# Shaping a nanobody against a Microviridae nonstructural protein

The target is a nonstructural protein, or possibly one domain of it, from an unclassified member of the Microviridae. The binder is a 120-residue nanobody, numbered sequentially along its chain rather than by an antibody convention.

Target sequence: MAQLLMAYQMRDVRNDVTFDPFFCFSDGEAKRRIRTLLACPQGSNAFCSHPTEFELYRVGSYDRCKVGFDSCVPVSLGVLSDL

Starting nanobody: EVQLVESGGGLVQPGGSLRLSCAASGFDVIGYITAWFRQAPGKEREFVAESEIGGTPKYGASVVGRFTMSRDDSKNTVYLQMNSLRAEDTAVYYCAAIDSILRGGSYAYWGQGTLVTVSS

Predicted complex (target, then binder):
Amino acid sequence: MAQLLMAYQMRDVRNDVTFDPFFCFSDGEAKRRIRTLLACPQGSNAFCSHPTEFELYRVGSYDRCKVGFDSCVPVSLGVLSDL
Amino acid sequence: EVQLVESGGGLVQPGGSLRLSCAASGFDVIGYITAWFRQAPGKEREFVAESEIGGTPKYGASVVGRFTMSRDDSKNTVYLQMNSLRAEDTAVYYCAAIDSILRGGSYAYWGQGTLVTVSS
């Protein structure tokens, strides 16, 4: 019914920049979404242009039926080029 | 691969209603910003509506109050309900999408369009 969503962030490891979180139902879904992003025409976004410079993290979750967010110790899912 | 397919266009009388659908494949609409644009013959493409999960849909001034954008994430489909149609609404309507991660960028995916004709 109400589903727990996992929260993810990408981090630019060279410039120490962290991007706004996005949400998926699982790590597998998050990785597939990133693969689609990377399959764009060369140079259309920073991620597909420089996939070795960004790392994907799982950073928390929330239940869509509750107010609030449950953070976790960030778990690295790897550099985008390796996903 | 990523694909957007519009449907629901056709001929309708002024004052009538029509619902357009945009079926997405190759990605989940829940994580994307989706939009409708239209282009009438001899005119520039015009923004119609935009929606993102968790946000309030935005509308172009020429259609606000008459058109309603909605989503059905379980069917991976977005809709445009068009009411009180006028002759100036005649155009090819396009569905577009961009991953919300790239918010502020140009729409990456576009459908082929569906023709709406409003005439007596």
């Amino acid at each position: 019914m109400a589903q727990l969503l996992m929260a993810y962030q990408m981090r630019d490891v060279r410039n120490d920049v962290t991007f706004d979180p996005f949400f998926c139902f699982s790590d597998g879904e998050a990785k597939r979404r990133i693969r689609t992003l990377l399959a764009c025409p060369q140079g259309s976004n920073a991620f597909c242009s420089h996939p070795t410079e960004f790392e994907l993290y799982r950073v928390g979750s929330y239940d869509r039926c509750k107010v609030g967010f449950d953070s976790c110790v960030p778990v690295s899912l790897g550099v985008l080029s390796d996903l | 691969e990523v694909q957007l397919v519009e449907s629901g266009g056709g001929l309708v009388q002024p004052g009538g209603s029509l619902r357009l659908s945009c079926a997405a494949s190759g990605f989940d609409v829940i994580g994307y910003i989706t939009a409708w644009f239209r282009q009438a013959p001899g005119k520039e493409r015009e923004f119609v509506a935009e929606s993102e999960i968790g946000g309030t849909p935005k509308y172009g001034a020429s259609v606000v109050g008459r058109f309603t954008m909605s989503r059905d994430d379980s069917k991976n489909t977005v809709y445009l309900q068009m009411n009180s149609l006028r002759a100036e609404d005649t155009a090819v309507y396009y569905c577009a999408a961009i991953d919300s991660i790239l918010r502020g960028g140009s729409y990456a995916y576009w459908g082929q369009g569906t023709l709406v004709t409003v005439s007596s």

The site combines a helical face bearing Glu29, Arg32, Arg33, Leu37 and Phe47, strands bearing Met10, Phe22, Phe23 and Tyr62, and loops bearing Phe25, Gln42, Asn45 and Arg64. All structures and binding effects described here come from computation, not experiment.

At the start, the nanobody's Gly31, Asp99 and Ser100 converge on target Arg33, while its Ile101 and Leu102 lie against the surface around target Leu37. Each mutant is made from, and compared with, the best design so far, called the working design.

## Gly31Asp/Asp99Tyr

According to the prediction, Gly31Asp/Asp99Tyr binds worse than the working design. Before the swaps, the Gly31 backbone in CDR1 hydrogen-bonds to target Arg33, and Asp99 in CDR3 forms a salt bridge with it. The mutant has no reliable pose. Tyrosine cannot supply that charge pairing, but either swap could be responsible.

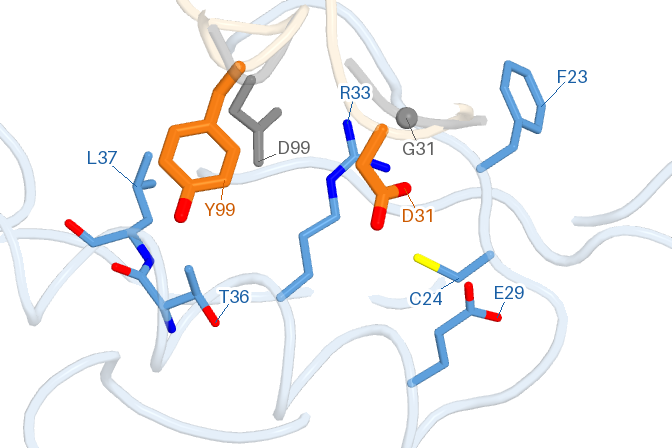
Gly31Asp/Asp99Tyr overlaid on the earlier pose near target Glu29, Arg33 and Leu37, with old side chains gray, new ones orange and target residues blue. Dashes in these pictures mark polar contacts in a single prediction; the text counts only contacts that most of the models share.

## Gly54Phe/Ser100Thr

For Gly54Phe/Ser100Thr, the computed verdict is better binding. Gly54 in CDR2 has no lasting contact, whereas phenylalanine rests against target Phe23 and Tyr62. Thr100 keeps serine's hydrogen bond to target Arg33, and the binder's Ile53 and framework Asp73 now engage target Arg64, the latter through a salt bridge. The aromatic packing is a plausible source of the gain, though it is not tested alone. Both swaps enter the working design.

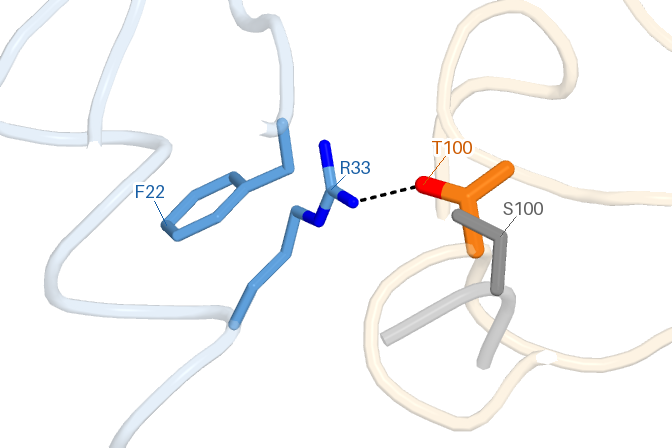
Ser100Thr beside target Phe22 and Arg33.

## Leu102Phe/Tyr109Arg

With Leu102Phe/Tyr109Arg, predicted binding ends up far worse. In CDR3, Leu102 fits against target Leu37, Asn45 and Phe47, while Tyr109 only grazes target Thr36. The mutant cannot be placed with confidence. A rigid ring may be too bulky at 102, or the added positive charge may suit this arginine-bearing helix poorly.

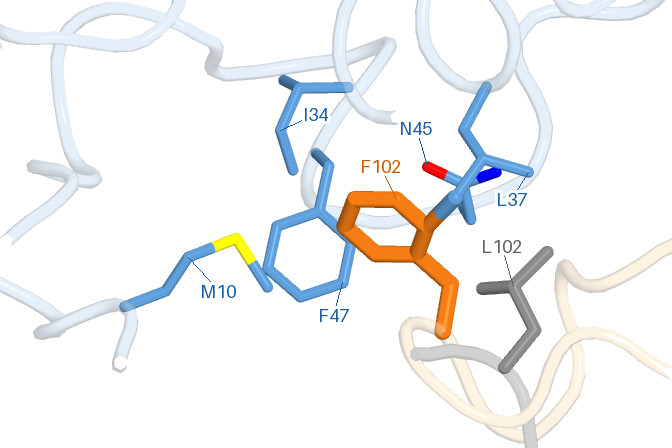
Leu102Phe near target Leu37, Asn45 and Phe47.

## Gly31Tyr/Ile53Val

Gly31Tyr/Ile53Val appears to compromise binding in the model. Tyr31 retains the backbone bond to target Arg33, adds packing against that residue and Cys24, and hydrogen-bonds to target Glu29. However, the pose shifts. The shorter Val53 loses touch with target Arg64, as does Asp73, and Phe54 leaves target Tyr62. New contacts in one loop may come at the expense of fit elsewhere.

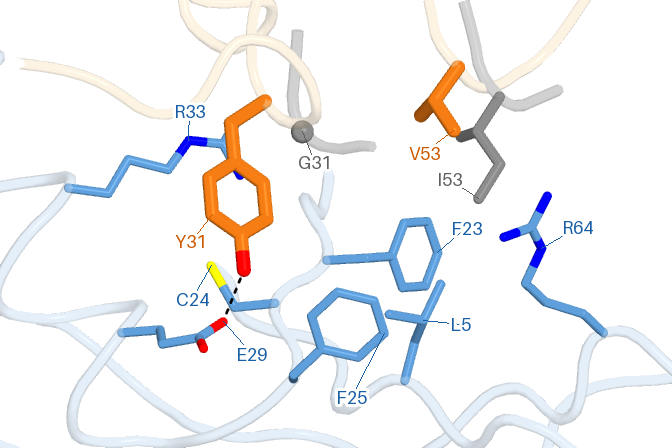
Gly31Tyr/Ile53Val with target Cys24, Glu29, Arg33 and Arg64.

## Asp99Gln/Thr100Pro

The Asp99Gln/Thr100Pro mutant is predicted to bind far worse than the working design. Both original side chains hold target Arg33, and no dependable pose remains without them. Glutamine lacks the charge for a salt bridge, while proline removes a hydroxyl and constrains the CDR3 backbone.

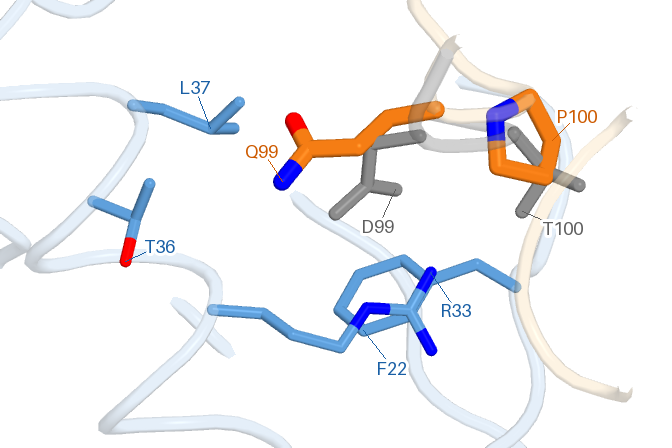
Asp99Gln/Thr100Pro overlaid on the earlier pose near target Phe22, Arg33 and Leu37.

## Ile30Glu/Ile101Tyr

For Ile30Glu/Ile101Tyr, the calculation returns much poorer binding. Ile30 in CDR1 covers target Leu5 and Phe25, and Ile101 in CDR3 nestles among target Met10, Phe22, Leu37 and Phe47. The mutant's placement is uncertain. Both patches are nonpolar, so a charge at the first or a large, polar-tipped ring at the second could be costly.

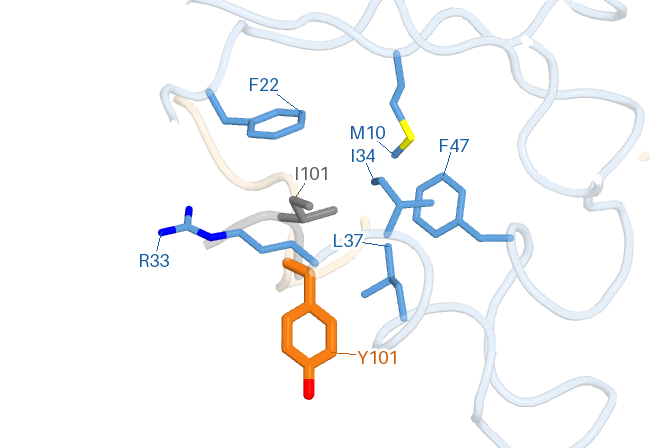
Ile101Tyr among target Met10, Phe22, Leu37 and Phe47.

## Ile98Thr/Thr100Ser

As for Ile98Thr/Thr100Ser, the binder is expected to bind far worse, and its pose is unresolved. The contacts offer little explanation: Ile98 has no persistent target partner, and serine at 100 bonds to target Arg33 in the starting design. Ile98 may support the shape of CDR3, but this remains an inference.

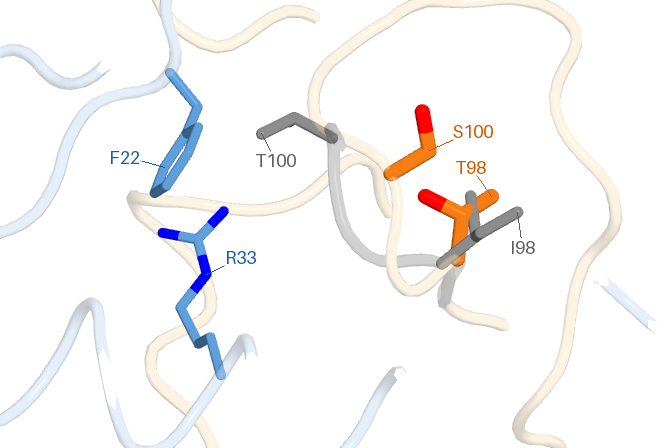
Ile98Thr/Thr100Ser overlaid on the earlier pose beside target Phe22 and Arg33.

## Asp99Ile/Tyr109Glu

Asp99Ile/Tyr109Glu appears to undermine modelled binding severely, leaving no trustworthy pose. Isoleucine cannot replace the salt bridge to target Arg33. Glutamate adds a negative charge where Tyr109 brushes target Thr36, but it does not rescue the mutant and may do harm of its own.

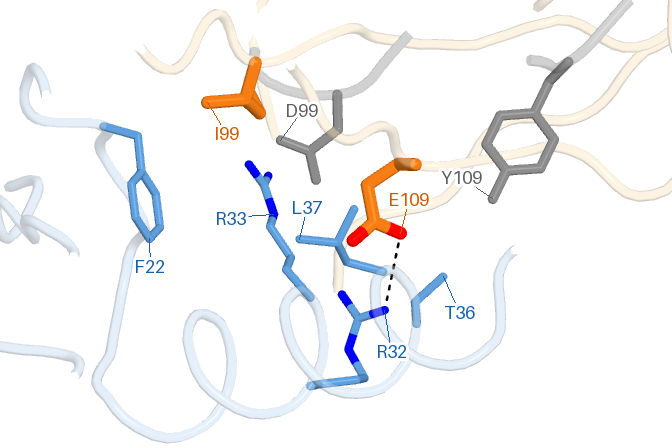
Asp99Ile/Tyr109Glu near target Arg32, Arg33 and Thr36.

## Asp99Tyr/Leu102Phe

According to the prediction, Asp99Tyr/Leu102Phe binds far worse than the working design. Rings replace both the charged partner of target Arg33 and the leucine against target Leu37, Asn45 and Phe47, and no clear pose emerges. Each swap has already appeared in a losing pair, so their effects remain entangled.

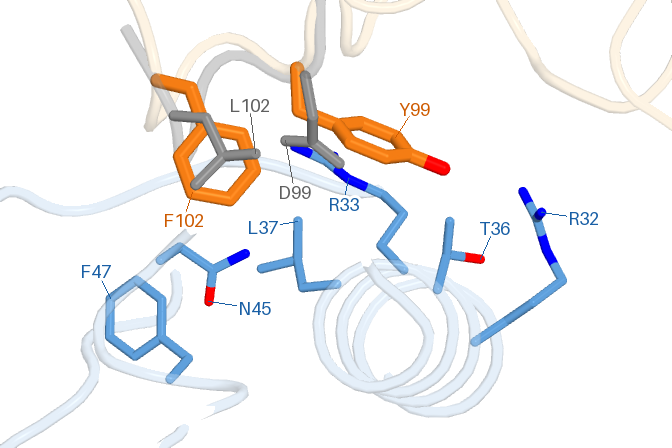
Asp99Tyr/Leu102Phe overlaid on the earlier pose near target Arg33, Leu37, Asn45 and Phe47.

## Ile30Val

For Ile30Val, the computed result is better binding. Valine meets the same target residues as isoleucine, Leu5 and Phe25, so the contacts alone do not explain the gain. A side chain that stays nonpolar but is one carbon smaller may fit more comfortably. Val30 joins the working design.

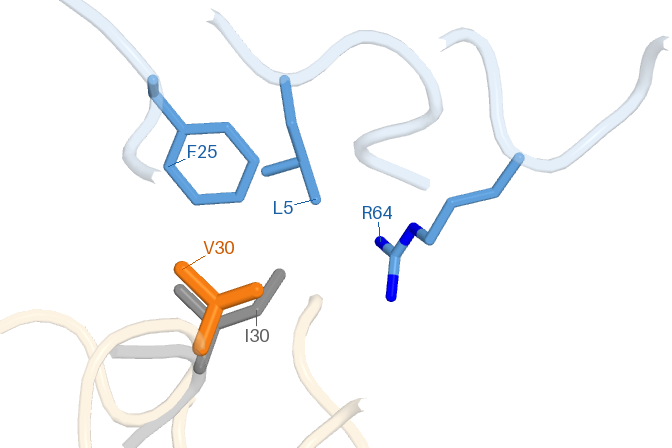
Ile30Val beside target Leu5 and Phe25.

## Asp28Asn/Phe54Met

With Asp28Asn/Phe54Met, predicted binding ends up far worse. Asp28 in CDR1 lies against target Phe25, close to the like charge of target Glu29. Asparagine removes that repulsion and hydrogen-bonds to Glu29, while Met54 still touches target Phe23 and Tyr62. These contacts do not account for the drop, although flexible methionine may be a poor substitute for a flat ring.

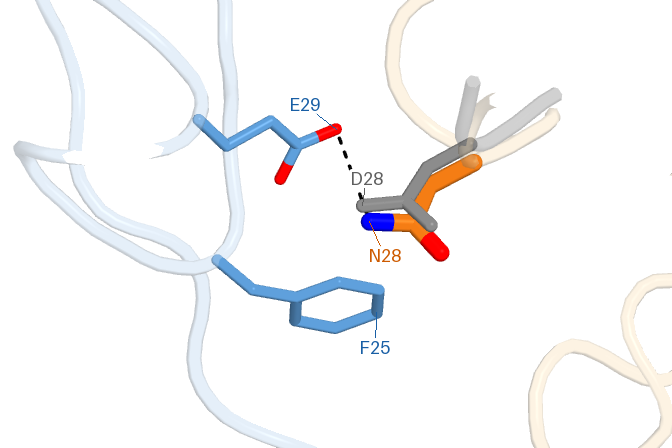
Asp28Asn beside target Phe25 and Glu29.

## Ile33Thr/Asp99Asn

Ile33Thr/Asp99Asn appears to weaken binding greatly in the model, with no convincing pose. Asparagine is close to aspartate in shape but uncharged, which points to the lost salt bridge with target Arg33. The binder's Ile33 makes no regular target contact, yet replacing it could also disturb CDR1.

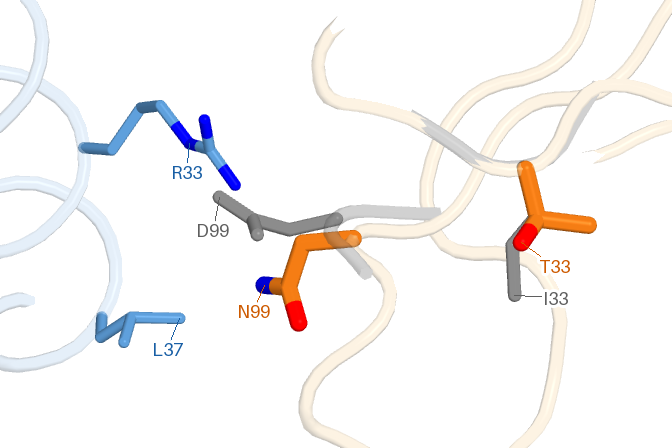
Ile33Thr/Asp99Asn overlaid on the earlier pose near target Arg33 and Leu37.

## Asp28Glu/Gly105Phe

The Asp28Glu/Gly105Phe mutant is predicted to bind better than the working design. The longer Glu28 reaches the backbone of target Phe25, and its own backbone bonds to target Glu29, although the like charges stay close. In CDR3, Phe105 leans on target Gln42, where glycine had no stable contact. The binder's Ser106 now hydrogen-bonds to Gln42, and its Ala108 touches it too. Either region could supply the gain, and both swaps are kept.

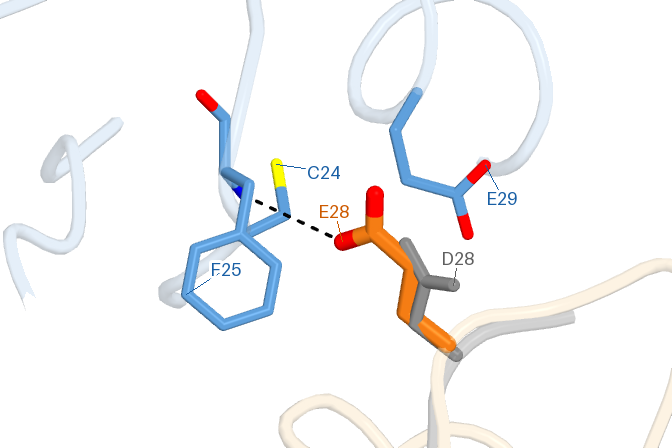
Asp28Glu beside target Cys24, Phe25 and Glu29.

## Tyr32Leu/Leu102Thr

For Tyr32Leu/Leu102Thr, the calculation gives much weaker binding and no well-defined pose. Tyr32 in CDR1 hydrogen-bonds to target Arg32 and lies against target Arg33, but leucine has neither its hydroxyl nor its ring. Smaller, more polar threonine probably also covers target Leu37 less well than Leu102 does.

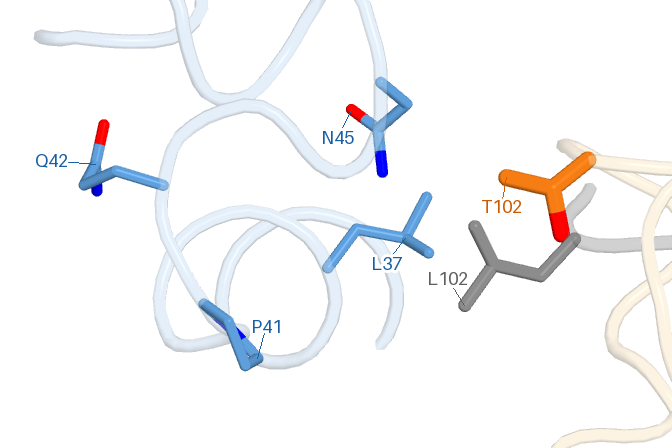
Leu102Thr near target Leu37, Gln42 and Asn45.

## Ser106Lys

As for Ser106Lys, the binder is expected to bind worse. Serine bonds to target Gln42 through both backbone and side chain, whereas lysine scarcely reaches it. The binder's Ala108 also loses Gln42, and contacts elsewhere rearrange. This single swap suggests that a short polar side chain suits the position better than a long, charged one.

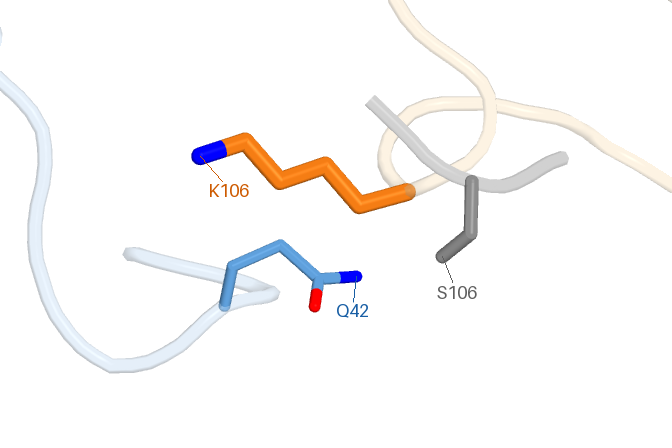
Ser106Lys beside target Gln42.

## Gly55Arg/Thr100Asp

Gly55Arg/Thr100Asp appears to boost modelled binding. Asp100 turns threonine's hydrogen bond with target Arg33 into a salt bridge alongside that of Asp99. Position 55 in CDR2 has no lasting contact before or after, and the binder's Ile53 loses its packing on target Arg64. The added charge pairing is the likelier cause, though it is not isolated. Both swaps are carried forward.

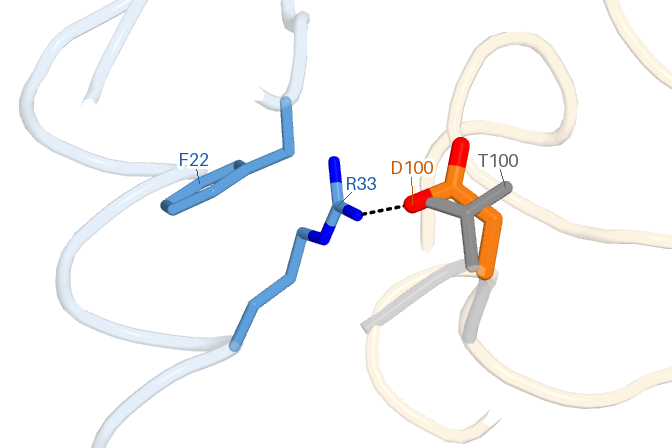
Thr100Asp beside target Phe22 and Arg33.

## The resulting design

The best design carries Asp28Glu/Ile30Val/Gly54Phe/Gly55Arg/Thr100Asp/Gly105Phe. It is predicted to bind far better than the starting nanobody, with a confidently modelled interface.

Final sequence: EVQLVESGGGLVQPGGSLRLSCAASGFEVVGYITAWFRQAPGKEREFVAESEIFRTPKYGASVVGRFTMSRDDSKNTVYLQMNSLRAEDTAVYYCAAIDDILRGFSYAYWGQGTLVTVSS

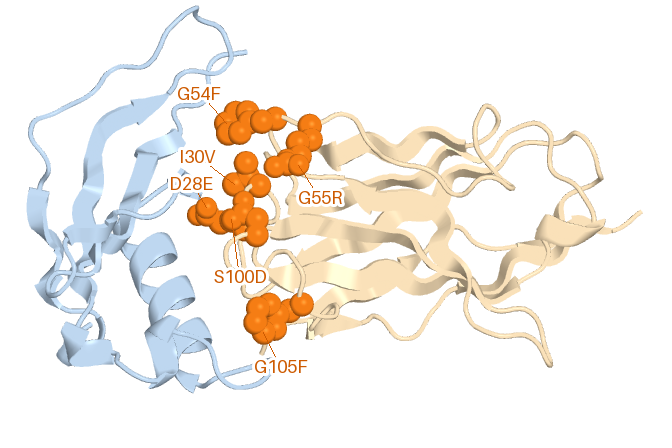
The whole complex, with the target pale blue, the binder pale orange and side chains that differ from the start shown as orange spheres.

## What the target wants from a binder

The predictions favor negative charge around target Arg33, supplied by binder Asp99 and Asp100 and supported by the Gly31 backbone and Tyr32 ring. They also favor aliphatic side chains on the nonpolar patches: Val30 against target Leu5 and Phe25, Ile101 among target Met10, Phe22, Leu37 and Phe47, and Leu102 against target Leu37.

Around this core, the preferred design places Phe54 against target Phe23 and Tyr62, Asp73 opposite target Arg64, and Glu28 within reach of the target Phe25 backbone. Binder Phe105 and the small, polar Ser106 engage target Gln42.

The predictions argue against neutralizing binder position 99, putting rings at 101 or 102, charging 30, enlarging 31, or placing lysine at 106. Ile33 and Ile98 of the binder also deserve caution, despite lacking steady contacts. Only the preferences for Val30 over isoleucine and Ser106 over lysine rest on single swaps, and the others are inferred from pairs.